# Reshaping a nanobody against HI_1558

The target was HI_1558, a bacterial protein of the UPF0162 family.

Target sequence: MKYYRRALYDKFVHFYLVISDDGSSEAQLRGKMGGLVRKARKKISPDWPKEEQIHQLLQLFYGDWGFHCDPEDYFYARNLYLPYVFEHRQGMPVTLGAMVFYLAEALDLPIYPVNFPTQLILRAEVRDEVAFIDPWDGTYISQEKLQQLYEGAFGFGAKIQPEELDRADLSLLYSRFEQLAKNALIREEHNDMAYHYIKNLMITDAENPYHIRDRGLVLAQMGAYPSALKDLEFFVEHCPKDPTAAFIRTQLLELKGEINKDTFPLH

Starting nanobody, numbered sequentially rather than by an antibody scheme: QVQLVESGGGLVRTGGSLRLSCAASGSILGSSIFKWYRQAPGLQREWIATILSTGKVYYASSVEGRFTGSRENEETVYLYLNNLEPEDTAVYYCEVGITDTGEIYWGQGTQVTVSS

Folding the sequences together gives this model.
Amino acid sequence: MKYYRRALYDKFVHFYLVISDDGSSEAQLRGKMGGLVRKARKKISPDWPKEEQIHQLLQLFYGDWGFHCDPEDYFYARNLYLPYVFEHRQGMPVTLGAMVFYLAEALDLPIYPVNFPTQLILRAEVRDEVAFIDPWDGTYISQEKLQQLYEGAFGFGAKIQPEELDRADLSLLYSRFEQLAKNALIREEHNDMAYHYIKNLMITDAENPYHIRDRGLVLAQMGAYPSALKDLEFFVEHCPKDPTAAFIRTQLLELKGEINKDTFPLH
Amino acid sequence: QVQLVESGGGLVRTGGSLRLSCAASGSILGSSIFKWYRQAPGLQREWIATILSTGKVYYASSVEGRFTGSRENEETVYLYLNNLEPEDTAVYYCEVGITDTGEIYWGQGTQVTVSS
């Protein structure tokens, strides 16, 4: 259980340590969650029914402690930075969901992450029933609403598969977070942070074409055009049917134009 | 790649109403969050509303009670502008964010002009 509880939160700690190049903050970030666990244990009696404990945890986290998503800035990369999340009580559903999961596990509450195809959600398992929780604000989501979300993403008549509502495979959640973080850093042109993060991810996955694609995009933003070209060519060669391939081919044409200017500058 | 097209802008008298729409073309794989902004001449862009994939809507205080956002599906949202005043004159922009990937797209805008 300790491994499972910390598995999501530790990914956000690791992410921040890599992009900030600040190893000294690790103990403080872990201590902050320990502090929240102690506060929750003072307010939530283990003698209450599990439903009541879950309700009180959600009210405490989203209400009294004021953790929230900002509807104006919801995709800003800073919402993934744990020090920012603690200081401003503001995050993304993925950061807040990980913190709620941590607290629930520490309190022995049956709340689990779900890798729903369109977004991260949480599930509460009480009295042989399952309820779903939106990490955005801690409100419950009906199965009818989940079906509507699913059809919106996959077409009218598409049906949720039972396993898509199960307790998440953590590796799939990690991949979702990693891609979301890379996209946020690249979009905001935090190029040094993005490069360090991608380089770190590639330590154990050096030939992942999506990491290479994203490194190529960062290199292009940094003006390292020959290296960017190499990476982006690798991606379109290995993933020619990927939905992003058409966009990447456009980037390749622009890069080739930039390299040719450098090759023939003085005529 | 997602392209957004805003429509429904135009000229309206003070106290009038308009319905703006924002439609995404291309593939939206996953759930989406739409935002409305406006920008008046010489001013900074102002956030107006956010429409979550669940259909929940948040409003800026400047328009709460007068404007209503709604979602038809993952690709189309509306903004109902009621009791319009000359101060509401602006170009209204739509933005979509893909919740699974964090990709963000935005449109070219639609002009709203409120005459006295």

The site was mostly loops and helices. It included the target's Pro71, Tyr74, Phe75 and Trp136, a polar stretch at Thr118 and Gln119, and a helix bearing Arg176, Asn183 and Arg187. All structures and binding changes here were computed by a prediction model, not measured.

## Design 1: I33L+G97E+T101S

We began with the nanobody's Ile33, resting on target Tyr74; Gly97, grazing Tyr74 and Phe75; and Thr101, sharing a backbone hydrogen bond with Asn183. Predicted binding was essentially unchanged, so the starting sequence remained the working design.

Leu33 additionally reached target Trp136, and Glu97 formed a salt bridge with Arg187. But Ser101 lost its hydrogen bond and the binder's Ile104 left target Phe75, so gains and losses may have cancelled.

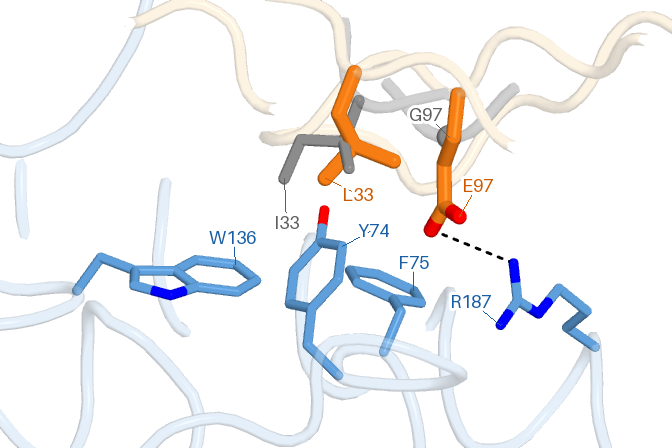
I33L and G97E near target Tyr74, Phe75, Trp136 and Arg187, with old side chains gray, new ones orange and target residues blue. These views use one predicted model apiece and draw its polar contacts as dashes; the text follows the consensus of the predictions, so the two can differ.

## Design 2: I33V+Y58W+T101M

Besides Ile33 and Thr101, this design changed the binder's Tyr58, which lay against target Pro71 and Trp136 and hydrogen-bonded to the latter. It underperformed severely in silico.

No reliable complex emerged. Tryptophan may have been too bulky for tyrosine's place, but any of the three mutations could have been responsible.

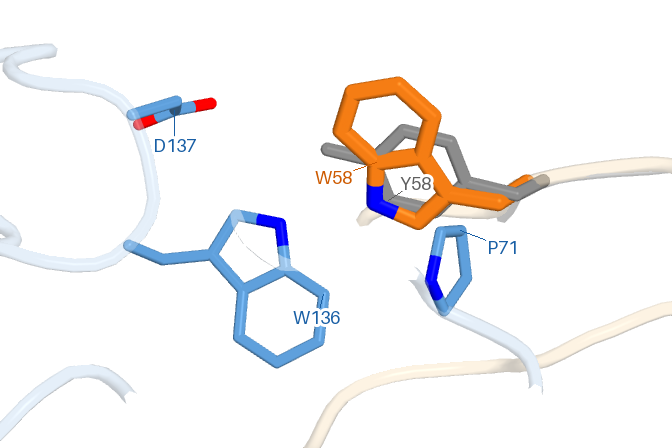
Y58W beside target Pro71, Trp136 and Asp137.

## Design 3: G97A+T101S

Again the binder's Gly97 started out skimming target Tyr74 and Phe75, with Thr101 bonded to Asn183. The pair was computed to be unfavorable.

Ala97 settled against target Phe75 and Ser101 kept the backbone bond, so the contacts offered no explanation.

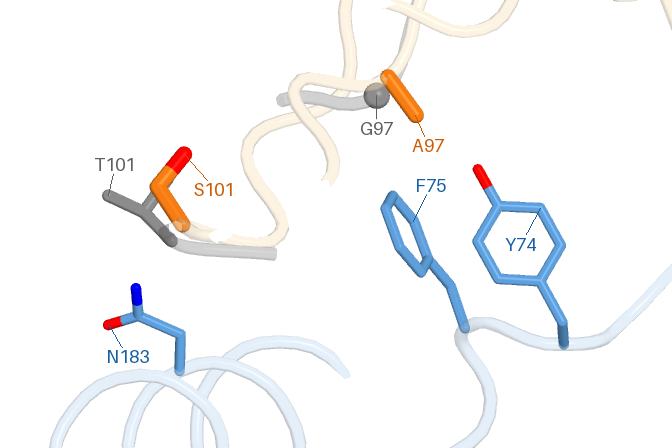
G97A and T101S with target Tyr74, Phe75 and Asn183.

## Design 4: T99E

Thr99, in the binder's CDR3, made only glancing contact with target Phe75, Thr118, Gln119 and Leu180. The mutant was predicted to bind better and became the working design.

Glu99 also touched the target only lightly, with no salt bridge. Its negative charge may have suited the arginine-bearing site, but that is conjecture.

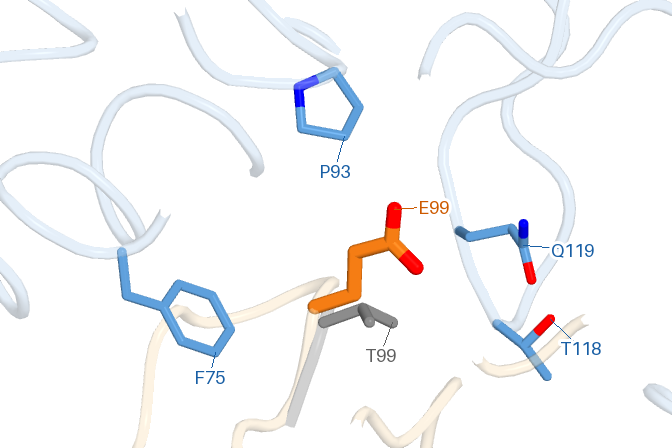
T99E among target Phe75, Pro93, Thr118 and Gln119.

## Design 5: S31G+D100N+T101H

The binder's Ser31 hydrogen-bonded to target Thr118 and Gln119, Asp100 formed a salt bridge with Arg176, and Thr101 held Asn183. This combination outperformed the working design in silico, and all three mutations were carried forward.

Gly31 retained only a backbone bond to target Thr118, Asn100 hydrogen-bonded to Arg176, and His101 still held Asn183. Predicted binding thus improved despite lost polar contacts, which perhaps had not repaid the cost of shedding water. No single mutation could be credited.

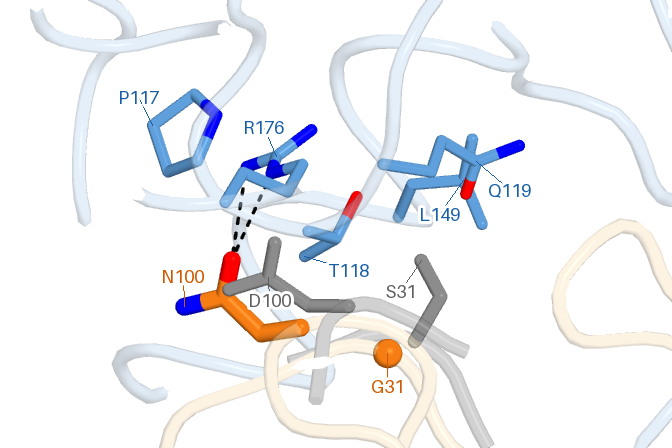
S31G and D100N near target Thr118, Gln119 and Arg176.

## Design 6: G97E+N100V+G102I

In CDR3, Gly97 brushed target Phe75, Asn100 bonded to Arg176, and Gly102 made a backbone hydrogen bond to Arg187. The variant was predicted to bind worse.

Glu97 bonded to target Tyr74, and Ile102 spread across Phe75, Leu180, Arg187 and their neighbors. However, the hydrogen bonds from binder positions 100 and 102 vanished, and the added hydrophobic contact apparently could not replace them.

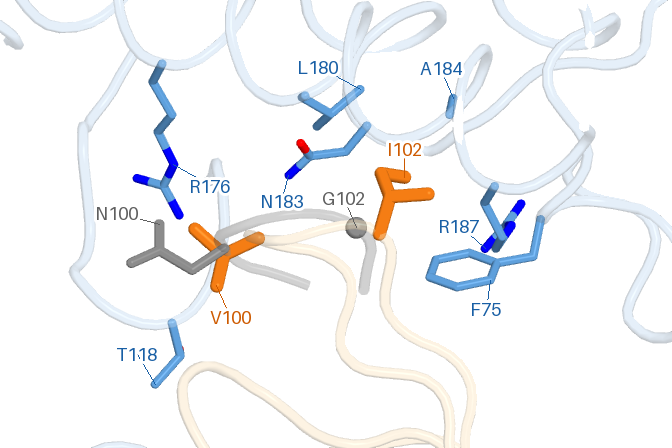
N100V and G102I against target Phe75, Arg176, Leu180 and Arg187.

## Design 7: G30F+H101S

Gly30, in CDR1, hardly reached target Thr118 and Ala153, while His101 had the backbone bond to Asn183. These mutations were predicted to be advantageous, and both joined the working design.

Phe30 nestled against target Pro117, Ala153 and Phe154, a nonpolar patch well suited to an aromatic ring. Ser101 preserved its bond. The binder's Asn100 traded target Arg176 for the Thr118 backbone, and its Lys56 gained a bond to target Thr139. Covering the patch was the likeliest benefit, though it was not tested alone.

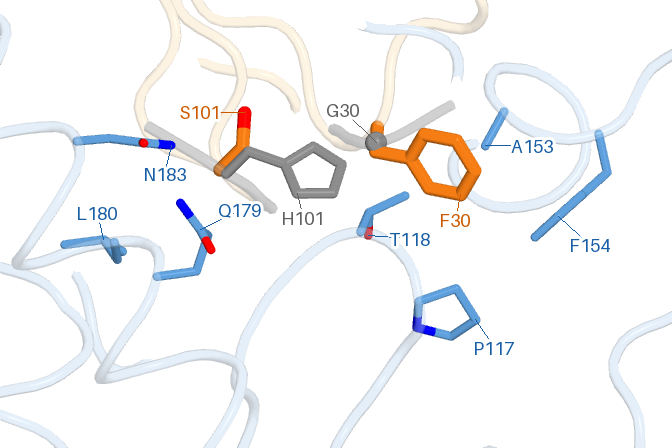
G30F and H101S with target Pro117, Ala153, Phe154 and Asn183.

## Design 8: S53E

Ser53, in CDR2, sat just within reach of target Gln119 and Leu149. Glutamate there underperformed in silico.

It leaned on target Gln119, but the binder's Ile28 left target Ala153, and its Asn100 lost the Thr118 backbone bond. The longer side chain may have nudged the other loops out of position.

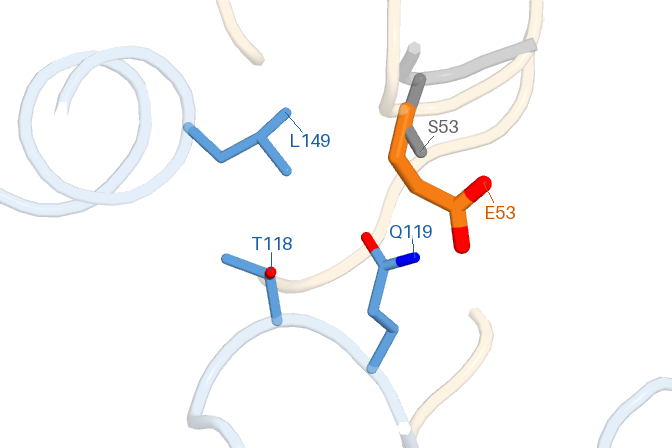
S53E near target Thr118, Gln119 and Leu149.

## Design 9: F30V+G31S+I104V

The binder's Phe30 covered target Pro117, Ala153 and Phe154, Gly31 skimmed Thr118 and Gln119, and Ile104 lay on Phe75 and Arg187. Together, the mutations were predicted to be highly damaging.

Val104 kept both partners, but Val30 merely grazed target Ala153, Ser31 found no lasting contact, and binder Asn100 lost its bond to target Thr118. Losing the aromatic anchor was a plausible cause.

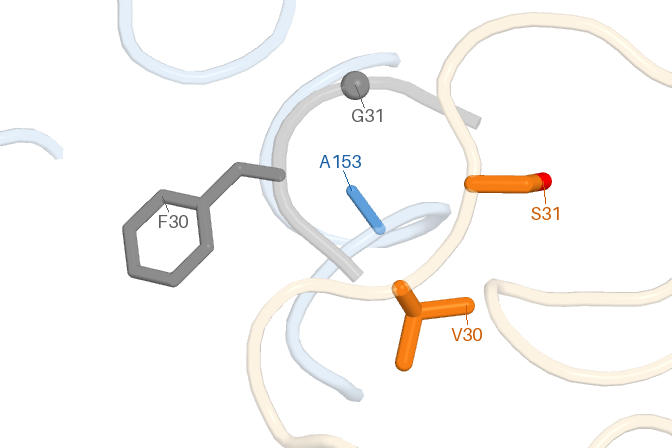
F30V and G31S near target Ala153, with the old binder laid onto the new pose.

## Design 10: S53M

We returned to the binder's Ser53, at the fringe of target Gln119 and Leu149. Methionine was computed to be unfavorable.

It pressed against target Gln119, while binder Asn100 lost its bonds to the target backbone at Pro117 and Thr118. Since an uncharged residue fared like glutamate, size seemed a likelier problem than charge.

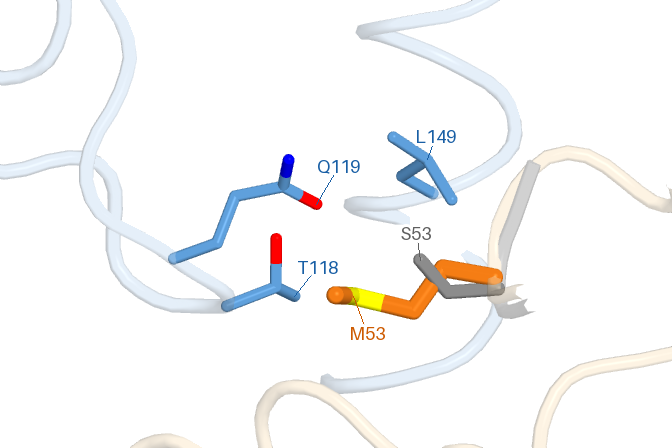
S53M beside target Thr118, Gln119 and Leu149.

## Design 11: S53H+Y58L

Here the lightly engaged Ser53 changed alongside Tyr58, which contacted target Pro71 and hydrogen-bonded to Trp136. The design was predicted to bind far worse.

His53 bonded to target Gln119 and Asp134, and Leu58 touched Pro71 and Trp136 but lacked tyrosine's hydrogen bond. The binder's Lys56 released target Thr139, and its Asn100 swapped target Thr118 for Arg176. The new bonds apparently could not offset these disruptions.

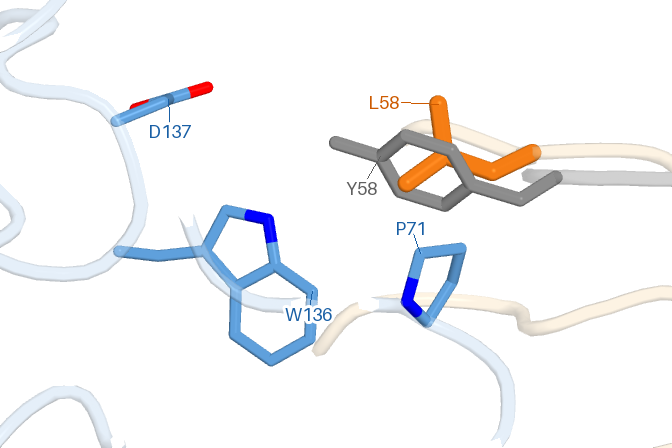
Y58L with target Pro71, Trp136 and Asp137.

## Design 12: G31Y

The binder's Gly31 only skirted target Thr118 and Gln119. With tyrosine in its place, the nanobody underperformed by a wide margin in silico.

Tyr31 lay against target Thr118, but binder Asn100 lost its backbone bond to that residue and returned to target Arg176. Binder Ile28 also left target Ala153. The ring probably obstructed a close approach that glycine allowed.

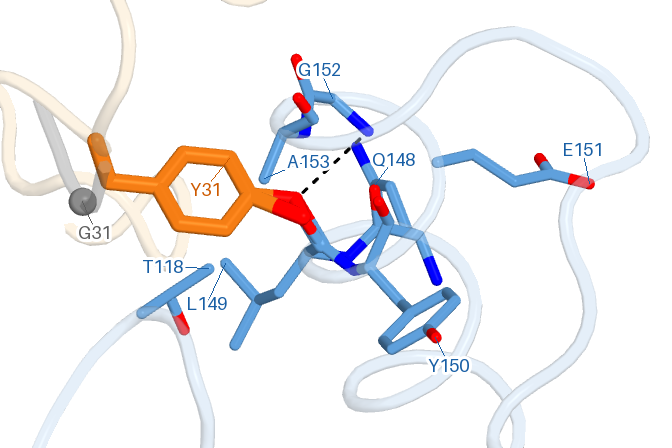
G31Y near target Thr118, Leu149, Gly152 and Ala153.

## Design 13: T50W+S53T+Y58F

In CDR2, Thr50 sat against target Pro71 and hydrogen-bonded to its backbone, Ser53 grazed Gln119 and Leu149, and Tyr58 engaged Pro71 and Trp136. The trio was computed to be strongly unfavorable.

The model could not place this binder with confidence. Removing the hydroxyls at binder positions 50 and 58, or crowding target Pro71 with tryptophan, might have been the cause.

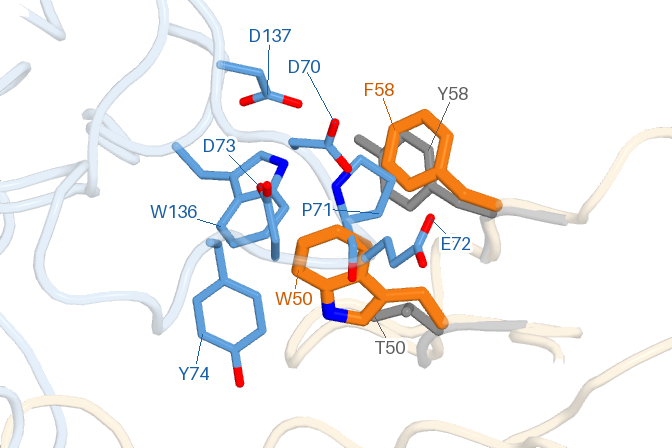
T50W and Y58F near target Pro71, Glu72 and Trp136, with the variant laid onto the earlier design's pose.

## Design 14: V57T+S101T

The binder's Val57 had no persistent target partner, and Ser101 made the backbone bond to target Asn183. The pair was predicted to be tolerated but brought no clear gain, so the working design stayed.

Thr57 remained unengaged and Thr101 kept the bond, as suits an interaction made through the main chain. Elsewhere, binder Gln1 and Ser53 engaged target Phe247 and Gln119 respectively, while binder Ile28 left target Ala153.

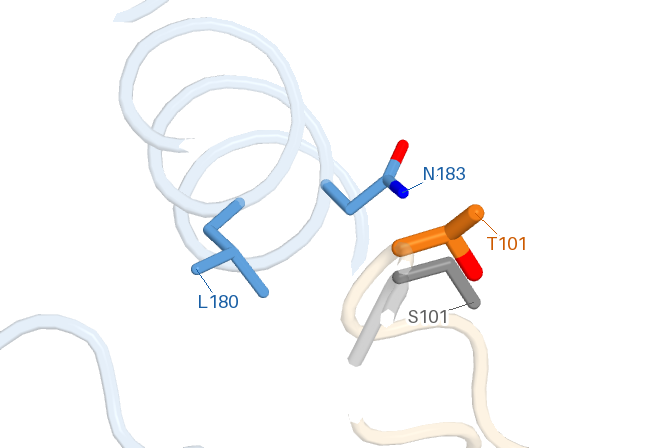
S101T beside target Leu180 and Asn183.

## Design 15: S53R+G97L+S101T

Binder Ser53 and Gly97 lightly touched the target, at Gln119 and Leu149 and at Tyr74 respectively, while Ser101 bonded to Asn183. Predicted binding was much worse.

Arg53 bonded to target Gln119, Leu97 met Tyr74 and Phe75, and Thr101 held Asn183. Yet the binder's Ile28, Glu99 and Asn100 lost contacts with target Ala153, Gln119 and Pro117 respectively. With threonine already tolerated at 101, the two bulkier residues were the likelier culprits.

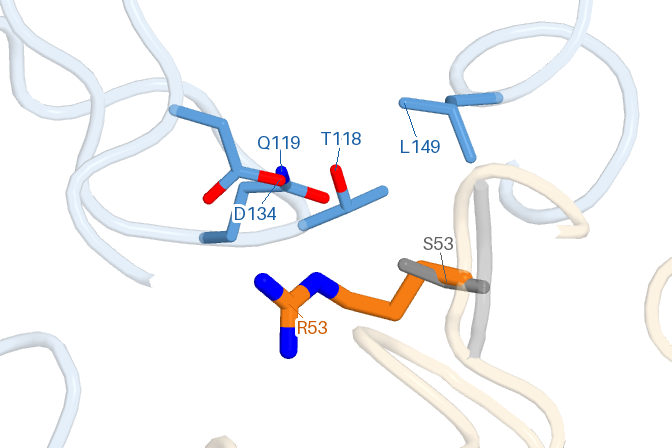
S53R near target Thr118, Gln119, Asp134 and Leu149.

## Design 16: T50I+E95N+S101D

The binder's Thr50 bonded to the backbone of target Pro71, Glu95 brushed Phe75, and Ser101 held Asn183. This set was predicted to be severely damaging.

No dependable binding arrangement was found. Isoleucine lacks threonine's hydrogen-bonding hydroxyl, a possible cause that could not be separated from the two charge changes.

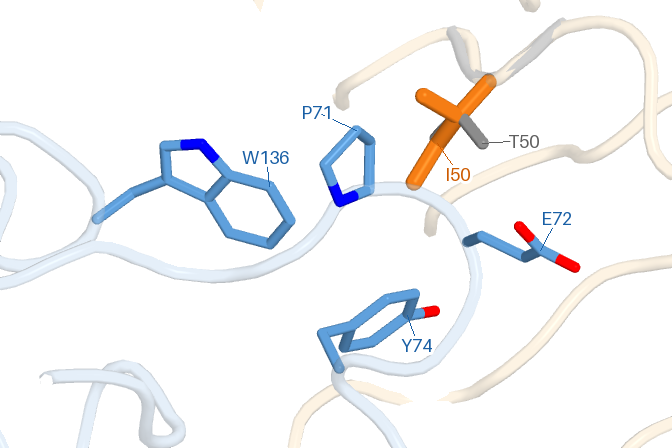
T50I near target Pro71, Glu72, Tyr74 and Trp136, with the variant laid onto the earlier design's pose.

## What this target wants from a binder

The best overall was Design 7, carrying G30F+S31G+T99E+D100N+T101S. It was predicted to bind far better than the starting nanobody, with a confidently modelled interface.

Final sequence: QVQLVESGGGLVRTGGSLRLSCAASGSILFGSIFKWYRQAPGLQREWIATILSTGKVYYASSVEGRFTGSRENEETVYLYLNNLEPEDTAVYYCEVGIENSGEIYWGQGTQVTVSS

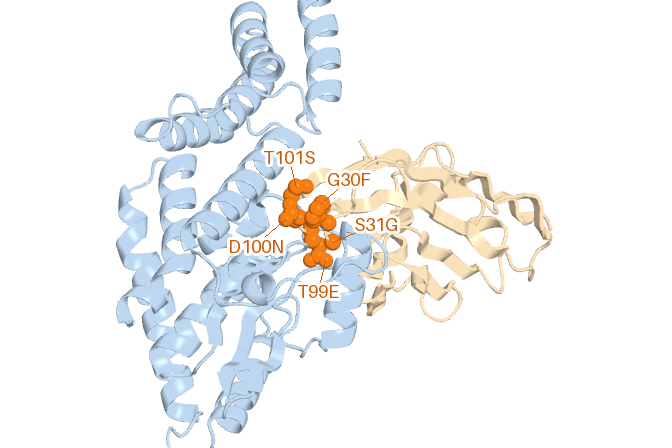
The final complex, with the target pale blue, the binder pale orange and side chains that differ from the start as orange spheres.

The predictions favored an aromatic at binder position 30, covering target Pro117, Ala153 and Phe154, with glycine beside it at 31. In CDR3, they favored glutamate at 99, asparagine at 100 bonding to the target's Pro117 and Thr118 backbone, and serine or threonine at 101. The backbones of binder residues 101 and Gly102 held target Asn183 and Arg187, supported by the hydrophobic Ile104.

Around target Pro71 and Trp136, the predictions favored keeping the binder's hydroxyl-bearing Thr50 and Tyr58, although neither was mutated alone. Binder Trp47 and Leu52 added nonpolar contact there, Ile33 rested on target Tyr74, and Lys56 paired with target Asp134 and Asp137.

The clearest thing to avoid was bulk at binder positions 31 and 53, and enlarging Gly97 never gave a predicted gain either. New local contacts often came at the expense of existing ones, especially the backbone bonds of binder Asn100, and the predictions favored preserving that fit over filling every apparent gap.